# Shaping a minibinder against a DUF1488 family protein

The surface covered by this binder belongs to a DUF1488 family protein from Burkholderiales. It combines an exposed strand with neighboring helices, presenting backbone groups, hydrophobic side chains and charged residues close together.

Target sequence: MHAIQMGLNPAMQAVDMVVEIDGRRVKALIPREVFELCLRSPATPEAWLRCCEEHADVLQAAIRRRFAAKPQDQVVVRSSDFGALAPDAEEAPS

Starting minibinder, 93 residues: NKKYSKPKMLGREKIKVKGKTYELQTWVLPTNYKKKIKYTVVNVVVEEDEGGYLQSHPFESFILSKKELKKFIKNQKKEFKKFKKEAIKKLKQ

In silico complex, binder last:
């Protein structure tokens, strides 16, 4: 699995992440709430990008799960996606 | 306060470096956690990737109080010129 494209989305207070699934480019929006509640990221947008790089596997799993349930070119990750994926072992820096 | 729930763009300017067009943007994002009301000012460099999507890369950010934000906005033209100069320098590398 190769590098994932990531970019800041200031207007949506989010990170855009592009993941390739089954030959398709799926654009995922990772909103501020995910960083604050699930990944415990610092409050800055630069930190959100670093957090996405550090937790790429967890985020990809959440994106793939949503895509499998309903195949779409766009996916929004929610805090609820981590109730099934992210056990209590993960700790975000603060 | 509803005004602090929305991101705002303070400035934007297209530049061309080595034949490629970029857009420089300065944004203010409200940071309203359990503690004090703060603001994140982020300078970003926007470019178009091979697929035609725009990618916004953070260049630098500052966490500011309301007083500090007012000062930043008052000096915004100077701050944007500084950002532009540094961004062009890095893009030429």
């Amino acid at each position: 699995m190769h590098a994932i494209q990531m970019g800041l989305n200031p207007a949506m207070q989010a990170v855009d992440m592009v993941v390739e699934i089954d030959g398709r480019r799926v654009k995922a929006l990772i909103p501020r709430e995910v960083f604050e509640l699930c990944l415990r990221s610092p409050a800055t947008p630069e930190a959100w990008l670093r957090c996405c790089e550090e937790h790429a596997d967890v985020l990809q799993a959440a994106i793939r799960r949503r895509f499998a349930a309903k195949p779409q070119d766009q996916v929004v990750v929610r805090s609820s996606d981590f109730g099934a994926l992210a056990p209590d072992a993960e700790e975000a820096p603060s | 306060n509803k005004k602090y729930s929305k991101p705002k763009m303070l400035g934007r300017e297209k530049i061309k470096v080595k034949g490629k067009t970029y857009e420089l943007q300065t944004w203010v994002l409200p940071t309203n956690y359990k503690k004090k009301i703060k603001y994140t000012v982020v300078n970003v460099v926007v470019e178009e990737d091979e697929g035609g999507y725009l990618q916004s890369h953070p260049f630098e950010s500052f966490i500011l109080s309301k007083k500090e934000l007012k000062k930043f906005i008052k000096n915004q033209k100077k701050e944007f010129k500084k950002f532009k100069k540094e961004a062009i320098k890095k893009l030429k590398q």

All structures and binding effects described here come from computation, and none has been measured.

At the start, binder Ser56 makes a backbone-to-backbone hydrogen bond with target Leu8. Binder Pro7, Trp27 and Leu29 gather around target Pro10, while binder Thr40, Val42 and Pro58 cover the region around target Leu8 and Pro45. Each mutant is built on and compared with the reference, the best design so far. Mutations always refer to the binder.

## 1. p.Trp27Phe and p.Phe59Leu

Trp27, on strand 2, rests against target Pro10 and Ala11, while Phe59, on strand 4, only grazes target Glu46. With both replaced, computed binding goes down.

The mutant has no reliable modelled position on the target. The smaller ring at position 27 may cover the target's proline less well, but the two mutations cannot be judged separately.

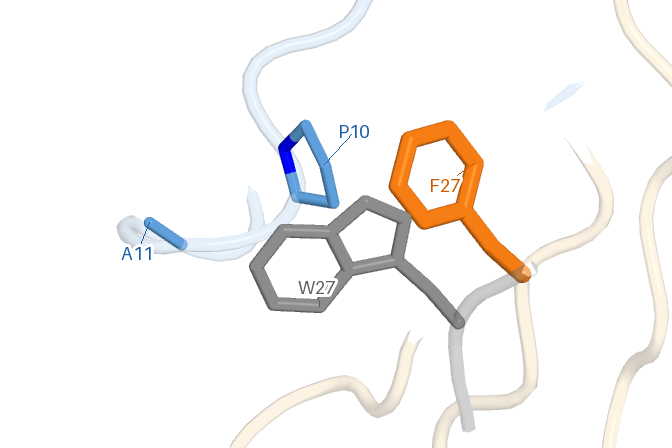
Close-up of p.Trp27Phe, with the old side chain in gray, the new one in orange, and target Pro10 and Ala11 in blue. Dashes in these pictures mark polar contacts in a single prediction; some don't hold up in repeat predictions, and the text doesn't count them.

## 2. p.Tyr33Glu and p.Ser61Ala

Tyr33, on strand 2, brushes target Ala43, and Ser61, on strand 4, hydrogen-bonds to target Glu46. The pair of mutations gives a predicted loss.

How this mutant docks is uncertain. Alanine lacks the hydroxyl that can donate a hydrogen bond to a carboxylate, a plausible cause, although the new charge at position 33 may also contribute.

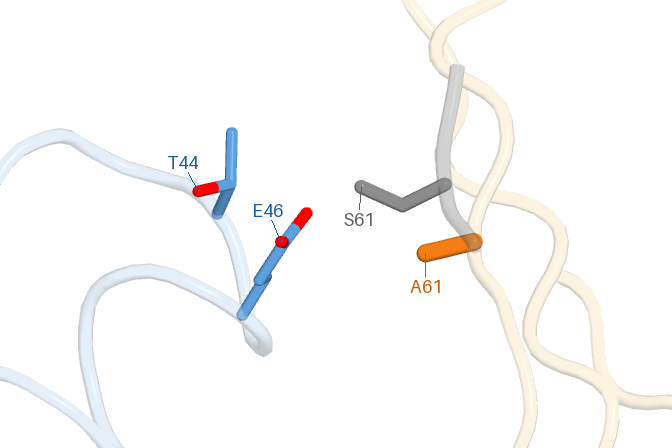
The p.Ser61Ala site beside target Thr44 and Glu46.

## 3. p.Tyr53Phe and p.Ser56Gly

Both sites lie on strand 4. Tyr53 has no consistent partner, whereas Ser56 both packs against target Leu8 and bonds to its backbone. The result is a large predicted gain, and this mutant becomes the reference.

Phe53 lies against target Gln5, Asp16, Val18 and Lys27, and Gly56 keeps the backbone bond. Binder Asp49 also gains a salt bridge to target Arg25. Removing the hydroxyl probably makes the ring easier to bury, and glycine may let the strand settle, so either mutation could be responsible.

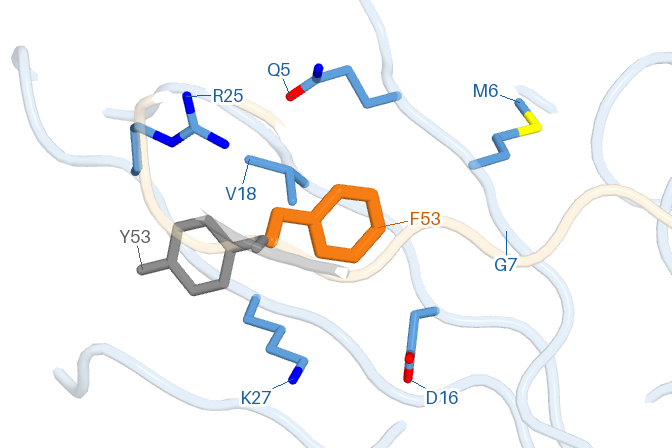
The p.Tyr53Phe site among target Gln5, Asp16, Val18, Arg25 and Lys27.

## 4. p.Pro7Val and p.Leu29Tyr

Pro7, in a loop, contacts target Pro10, Ala11 and Gln13. Leu29, on strand 2, contacts target Pro10 and Trp48. Computed binding falls sharply when both change.

Val7 retains only target Gln13, and Tyr29 meets target Pro45 and Trp48. Neither now covers target Pro10, which may explain the joint effect.

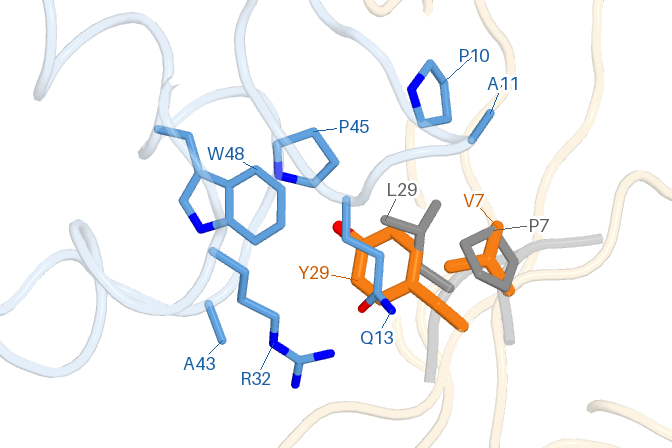
The p.Pro7Val and p.Leu29Tyr sites with target Pro10, Ala11, Gln13, Pro45 and Trp48.

## 5. p.Phe53Arg

Arginine replaces the ring that covers target Gln5, Asp16, Val18 and Lys27. This is computed to be strongly unfavorable.

No dependable complex emerges. Although arginine could in principle pair with target Asp16, it probably suits Val18 poorly and brings positive charge near target Arg25 and Lys27.

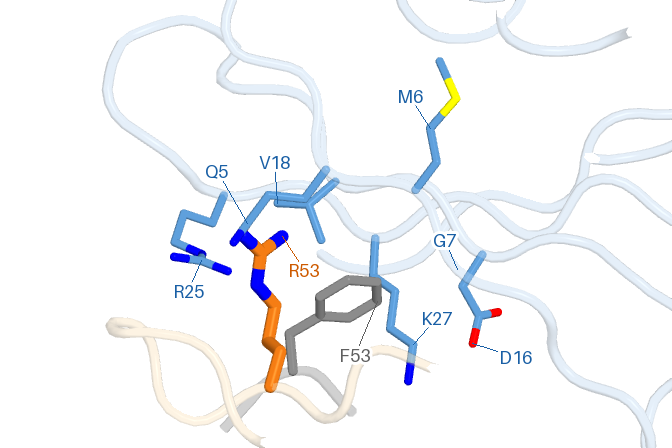
The p.Phe53Arg mutant laid onto the reference pose, near target Asp16, Val18, Arg25 and Lys27.

## 6. p.Pro7Arg

The loop proline beside target Pro10, Ala11 and Gln13 becomes a long, charged residue. A large predicted loss follows.

The binder's placement becomes uncertain. Proline restricts the backbone and offers a compact nonpolar surface, and giving up both properties may loosen this loop's fit.

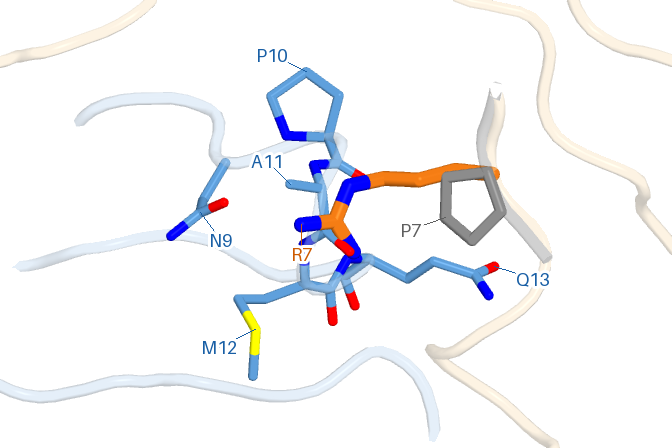
The p.Pro7Arg mutant superimposed on the reference pose, beside target Pro10, Ala11 and Gln13.

## 7. p.Ser61Lys

Ser61 hydrogen-bonds to target Glu46, and lysine offers that glutamate an opposite charge. Computed binding goes down steeply.

There is no trustworthy pose in which to look for a salt bridge. The site may need a short donor, since complementary charges help only when the geometry lets them meet.

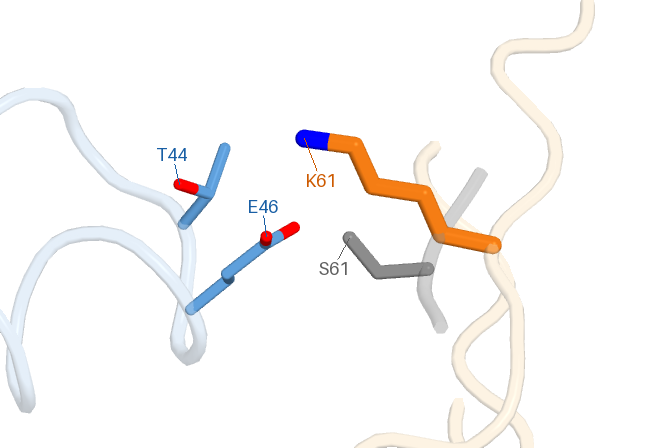
The p.Ser61Lys site with target Thr44 and Glu46.

## 8. p.Pro58Ile

Pro58, on strand 4, sits against target Leu8, Glu46 and Leu49. Isoleucine is computed to be favorable and is carried into the new reference.

Ile58 keeps those partners and adds target Pro45. Farther away, binder Tyr4 now contacts target Arg32 and Glu33, and the backbone of binder Ser5 bonds to target Gln13. A branched, hydrophobic residue with a preference for strands probably fills this patch better than proline.

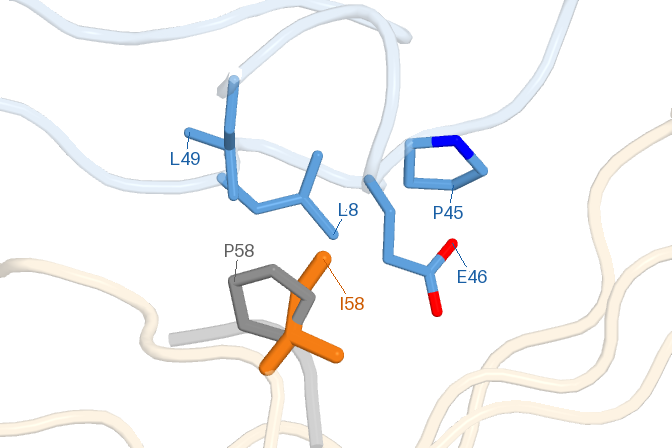
The p.Pro58Ile site against target Leu8, Pro45, Glu46 and Leu49.

## 9. p.Ser61Ala

The hydroxyl that bonds to target Glu46 is removed again, this time as the sole change. The outcome is a predicted loss.

Ala61 hardly reaches the glutamate, and the new contacts of binder Tyr4 and Ser5 disappear. Together with the lysine mutant, this suggests that position 61 needs both small size and a hydrogen-bond donor.

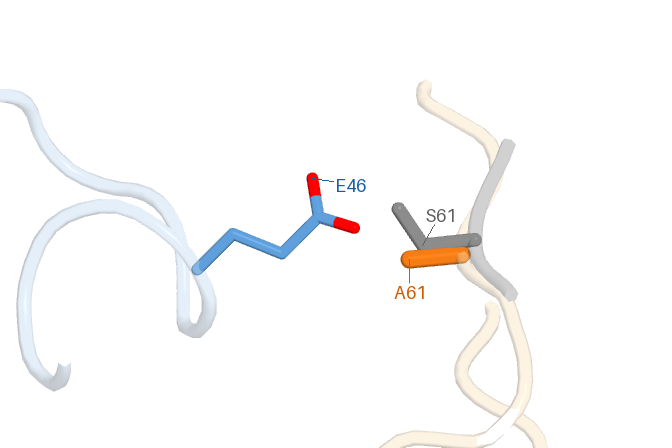
The p.Ser61Ala site facing target Glu46.

## 10. p.Gly51Phe

Gly51 lies in a loop, in marginal contact with target Arg25. Adding a ring here lowers computed binding.

Phe51 reaches target Gln5 and Arg25, but binder Asp49 loses its salt bridge to that arginine, and binder Tyr4 leaves target Glu33. The added packing apparently does not repay what is lost.

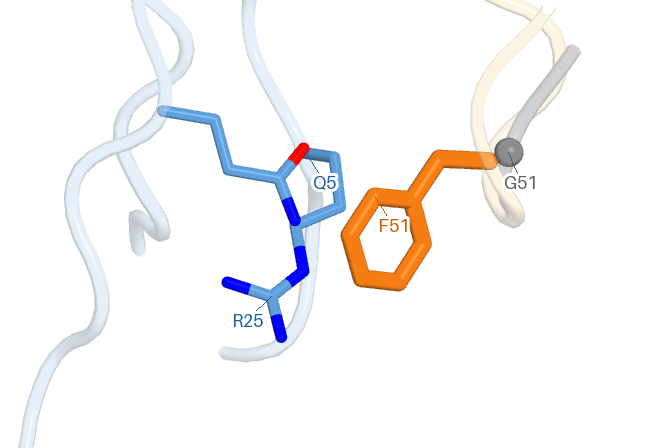
The p.Gly51Phe site near target Gln5 and Arg25.

## 11. p.Leu29Phe

In the current reference, Leu29 leans on target Trp48. Exchanging it for phenylalanine is computed to be unfavorable.

Phe29 touches target Gln13 and Pro45 as well as Trp48, so the contacts alone do not explain the result. An aromatic ring may be too bulky here, which would also fit the earlier mutant containing Tyr29.

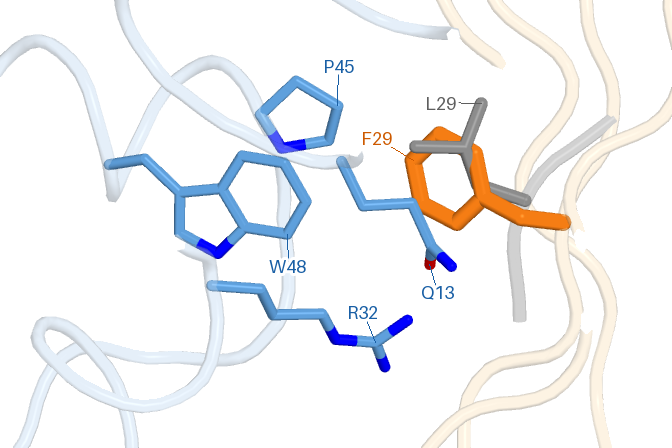
The p.Leu29Phe site, with the old binder laid onto the new pose, near target Gln13, Arg32, Pro45 and Trp48.

## 12. p.His57Lys

His57, on strand 4, has no persistent contact with the target. With lysine in its place, computed binding is essentially unchanged, and the reference stays.

Lys57 finds no partner either. Side chains alternate direction along a strand, so this one may point away while its neighbor Ile58 faces the target.

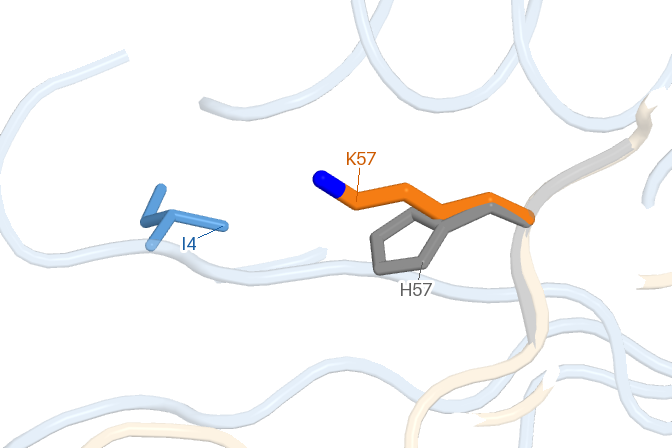
The p.His57Lys site with target Ile4.

## 13. p.Glu47Gln

This mutation removes a negative charge from strand 3, where Glu47 makes no lasting target contact. The predicted effect is about neutral, and the mutation is not kept.

Gln47 is similarly unengaged, suggesting that this charge matters little to the interface.

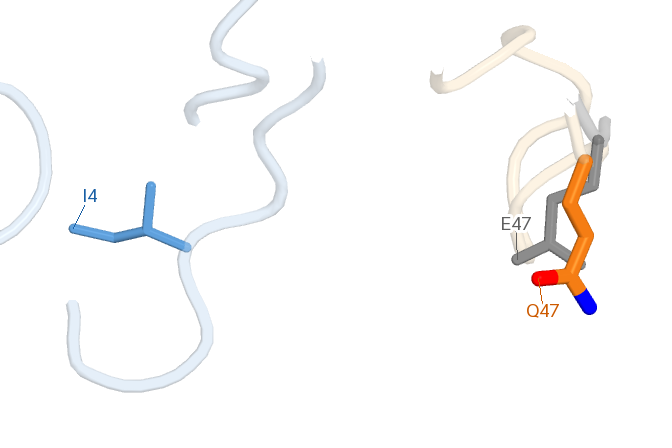
The p.Glu47Gln site and target Ile4.

## 14. p.Thr31Phe

Thr31, on strand 2, only skims target Arg32, Ala43 and Thr44. Computed binding goes up with phenylalanine, making this mutant the reference.

Phe31 settles against Ala43 in a target loop. The larger side chain probably spans a gap that threonine leaves open.

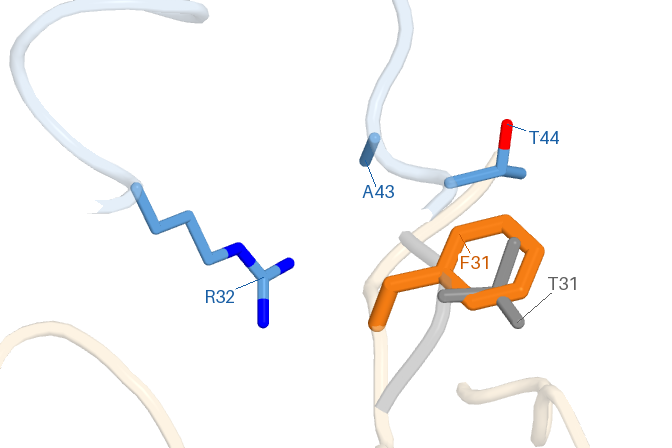
The p.Thr31Phe site beside target Arg32, Ala43 and Thr44.

## 15. p.Asn75Lys

Asn75 belongs to the binder's first helix and does not engage the target. Lysine brings no appreciable predicted gain or loss, so the reference is retained.

Lys75 also lacks a partner and is probably too distant to matter.

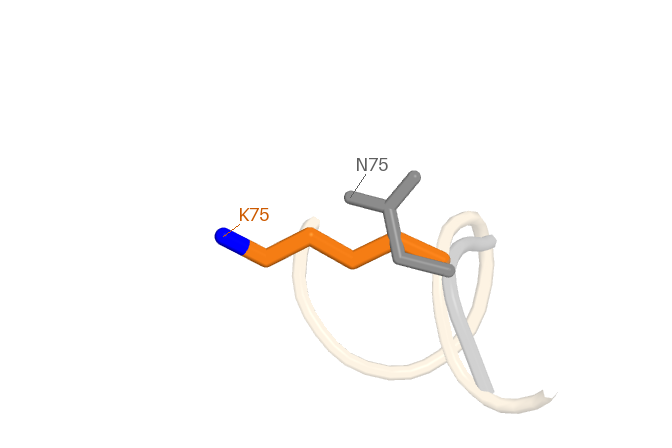
The p.Asn75Lys site, with no target residue close enough to draw.

## 16. p.Pro7His

Pro7 now rests on target Ala11 and Gln13. Substituting histidine produces a predicted loss.

His7 keeps both contacts and adds hydrogen bonds to target Gln13 and the backbone of Ala11. However, binder Ser5 loses its bond to target Gln13, and binder Tyr4 loses target Glu33. Proline may hold the whole loop in a useful shape, an inference consistent with the valine and arginine mutants.

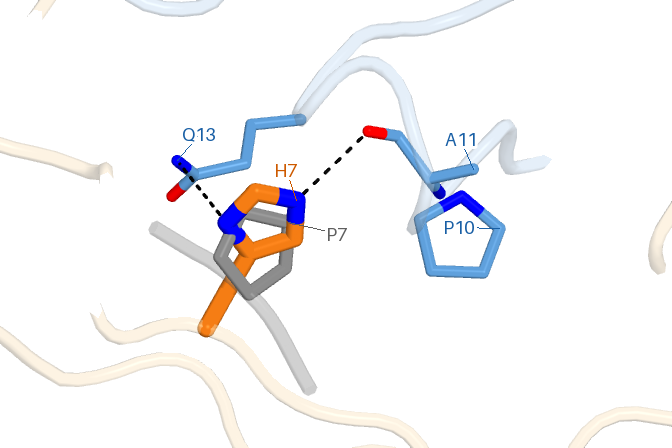
The p.Pro7His site with target Pro10, Ala11 and Gln13.

## 17. p.Tyr4Leu and p.Leu29Ala

Tyr4, in a loop, lies against target Arg32 and Glu33, while Leu29 contacts target Trp48. Shrinking both is computed to be highly unfavorable.

The mutant cannot be placed with confidence. Both mutations probably remove useful packing surface, but their separate shares are unknown.

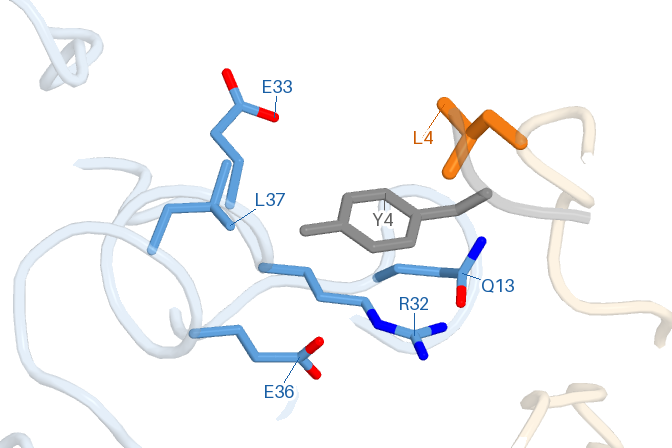
The p.Tyr4Leu site, with the mutant laid onto the reference pose, near target Arg32, Glu33, Glu36 and Leu37.

## What this target wants from a binder

The best design overall is mutant 14, which carries p.Thr31Phe, p.Tyr53Phe, p.Ser56Gly and p.Pro58Ile. It shows a large predicted gain over the start and has a confidently modelled interface.

Final sequence: NKKYSKPKMLGREKIKVKGKTYELQTWVLPFNYKKKIKYTVVNVVVEEDEGGFLQGHIFESFILSKKELKKFIKNQKKEFKKFKKEAIKKLKQ

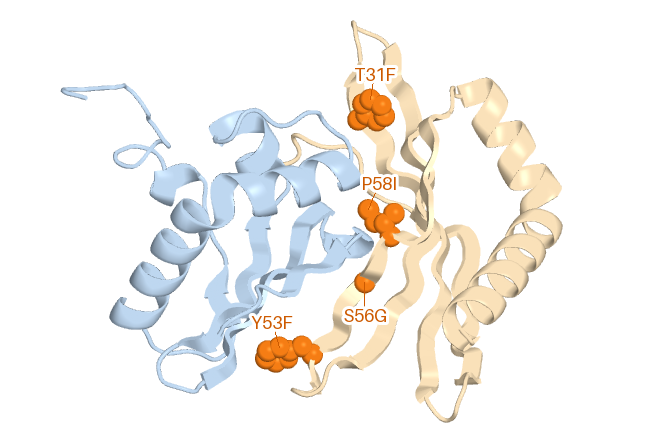
The final complex, with the target in pale blue, the binder in pale orange, and side chains that differ from the start as orange spheres.

The predictions favor an interface built along binder strand 4. Position 53 suits a nonpolar ring against target Val18, Arg25 and Lys27, accompanied here by Gly56 and its backbone bond to target Leu8. Position 58 suits a branched hydrophobic residue near target Leu8, Pro45 and Leu49, and position 61 a short donor to target Glu46.

Around that strand, they favor binder Phe31 against target Ala43, a medium-sized aliphatic Leu29 against target Trp48, and a rigid Pro7 beside target Ala11 and Gln13. Binder Tyr4, Trp27 and the Asp49 salt bridge also appear worth preserving, although that evidence is indirect.

They disfavor long, positively charged residues at binder positions 7, 53 and 61, and aromatic rings at 29 and 51. The charge changes tried away from the contacts do little. Above all, they caution against adding a local contact at the expense of interactions elsewhere in the interface.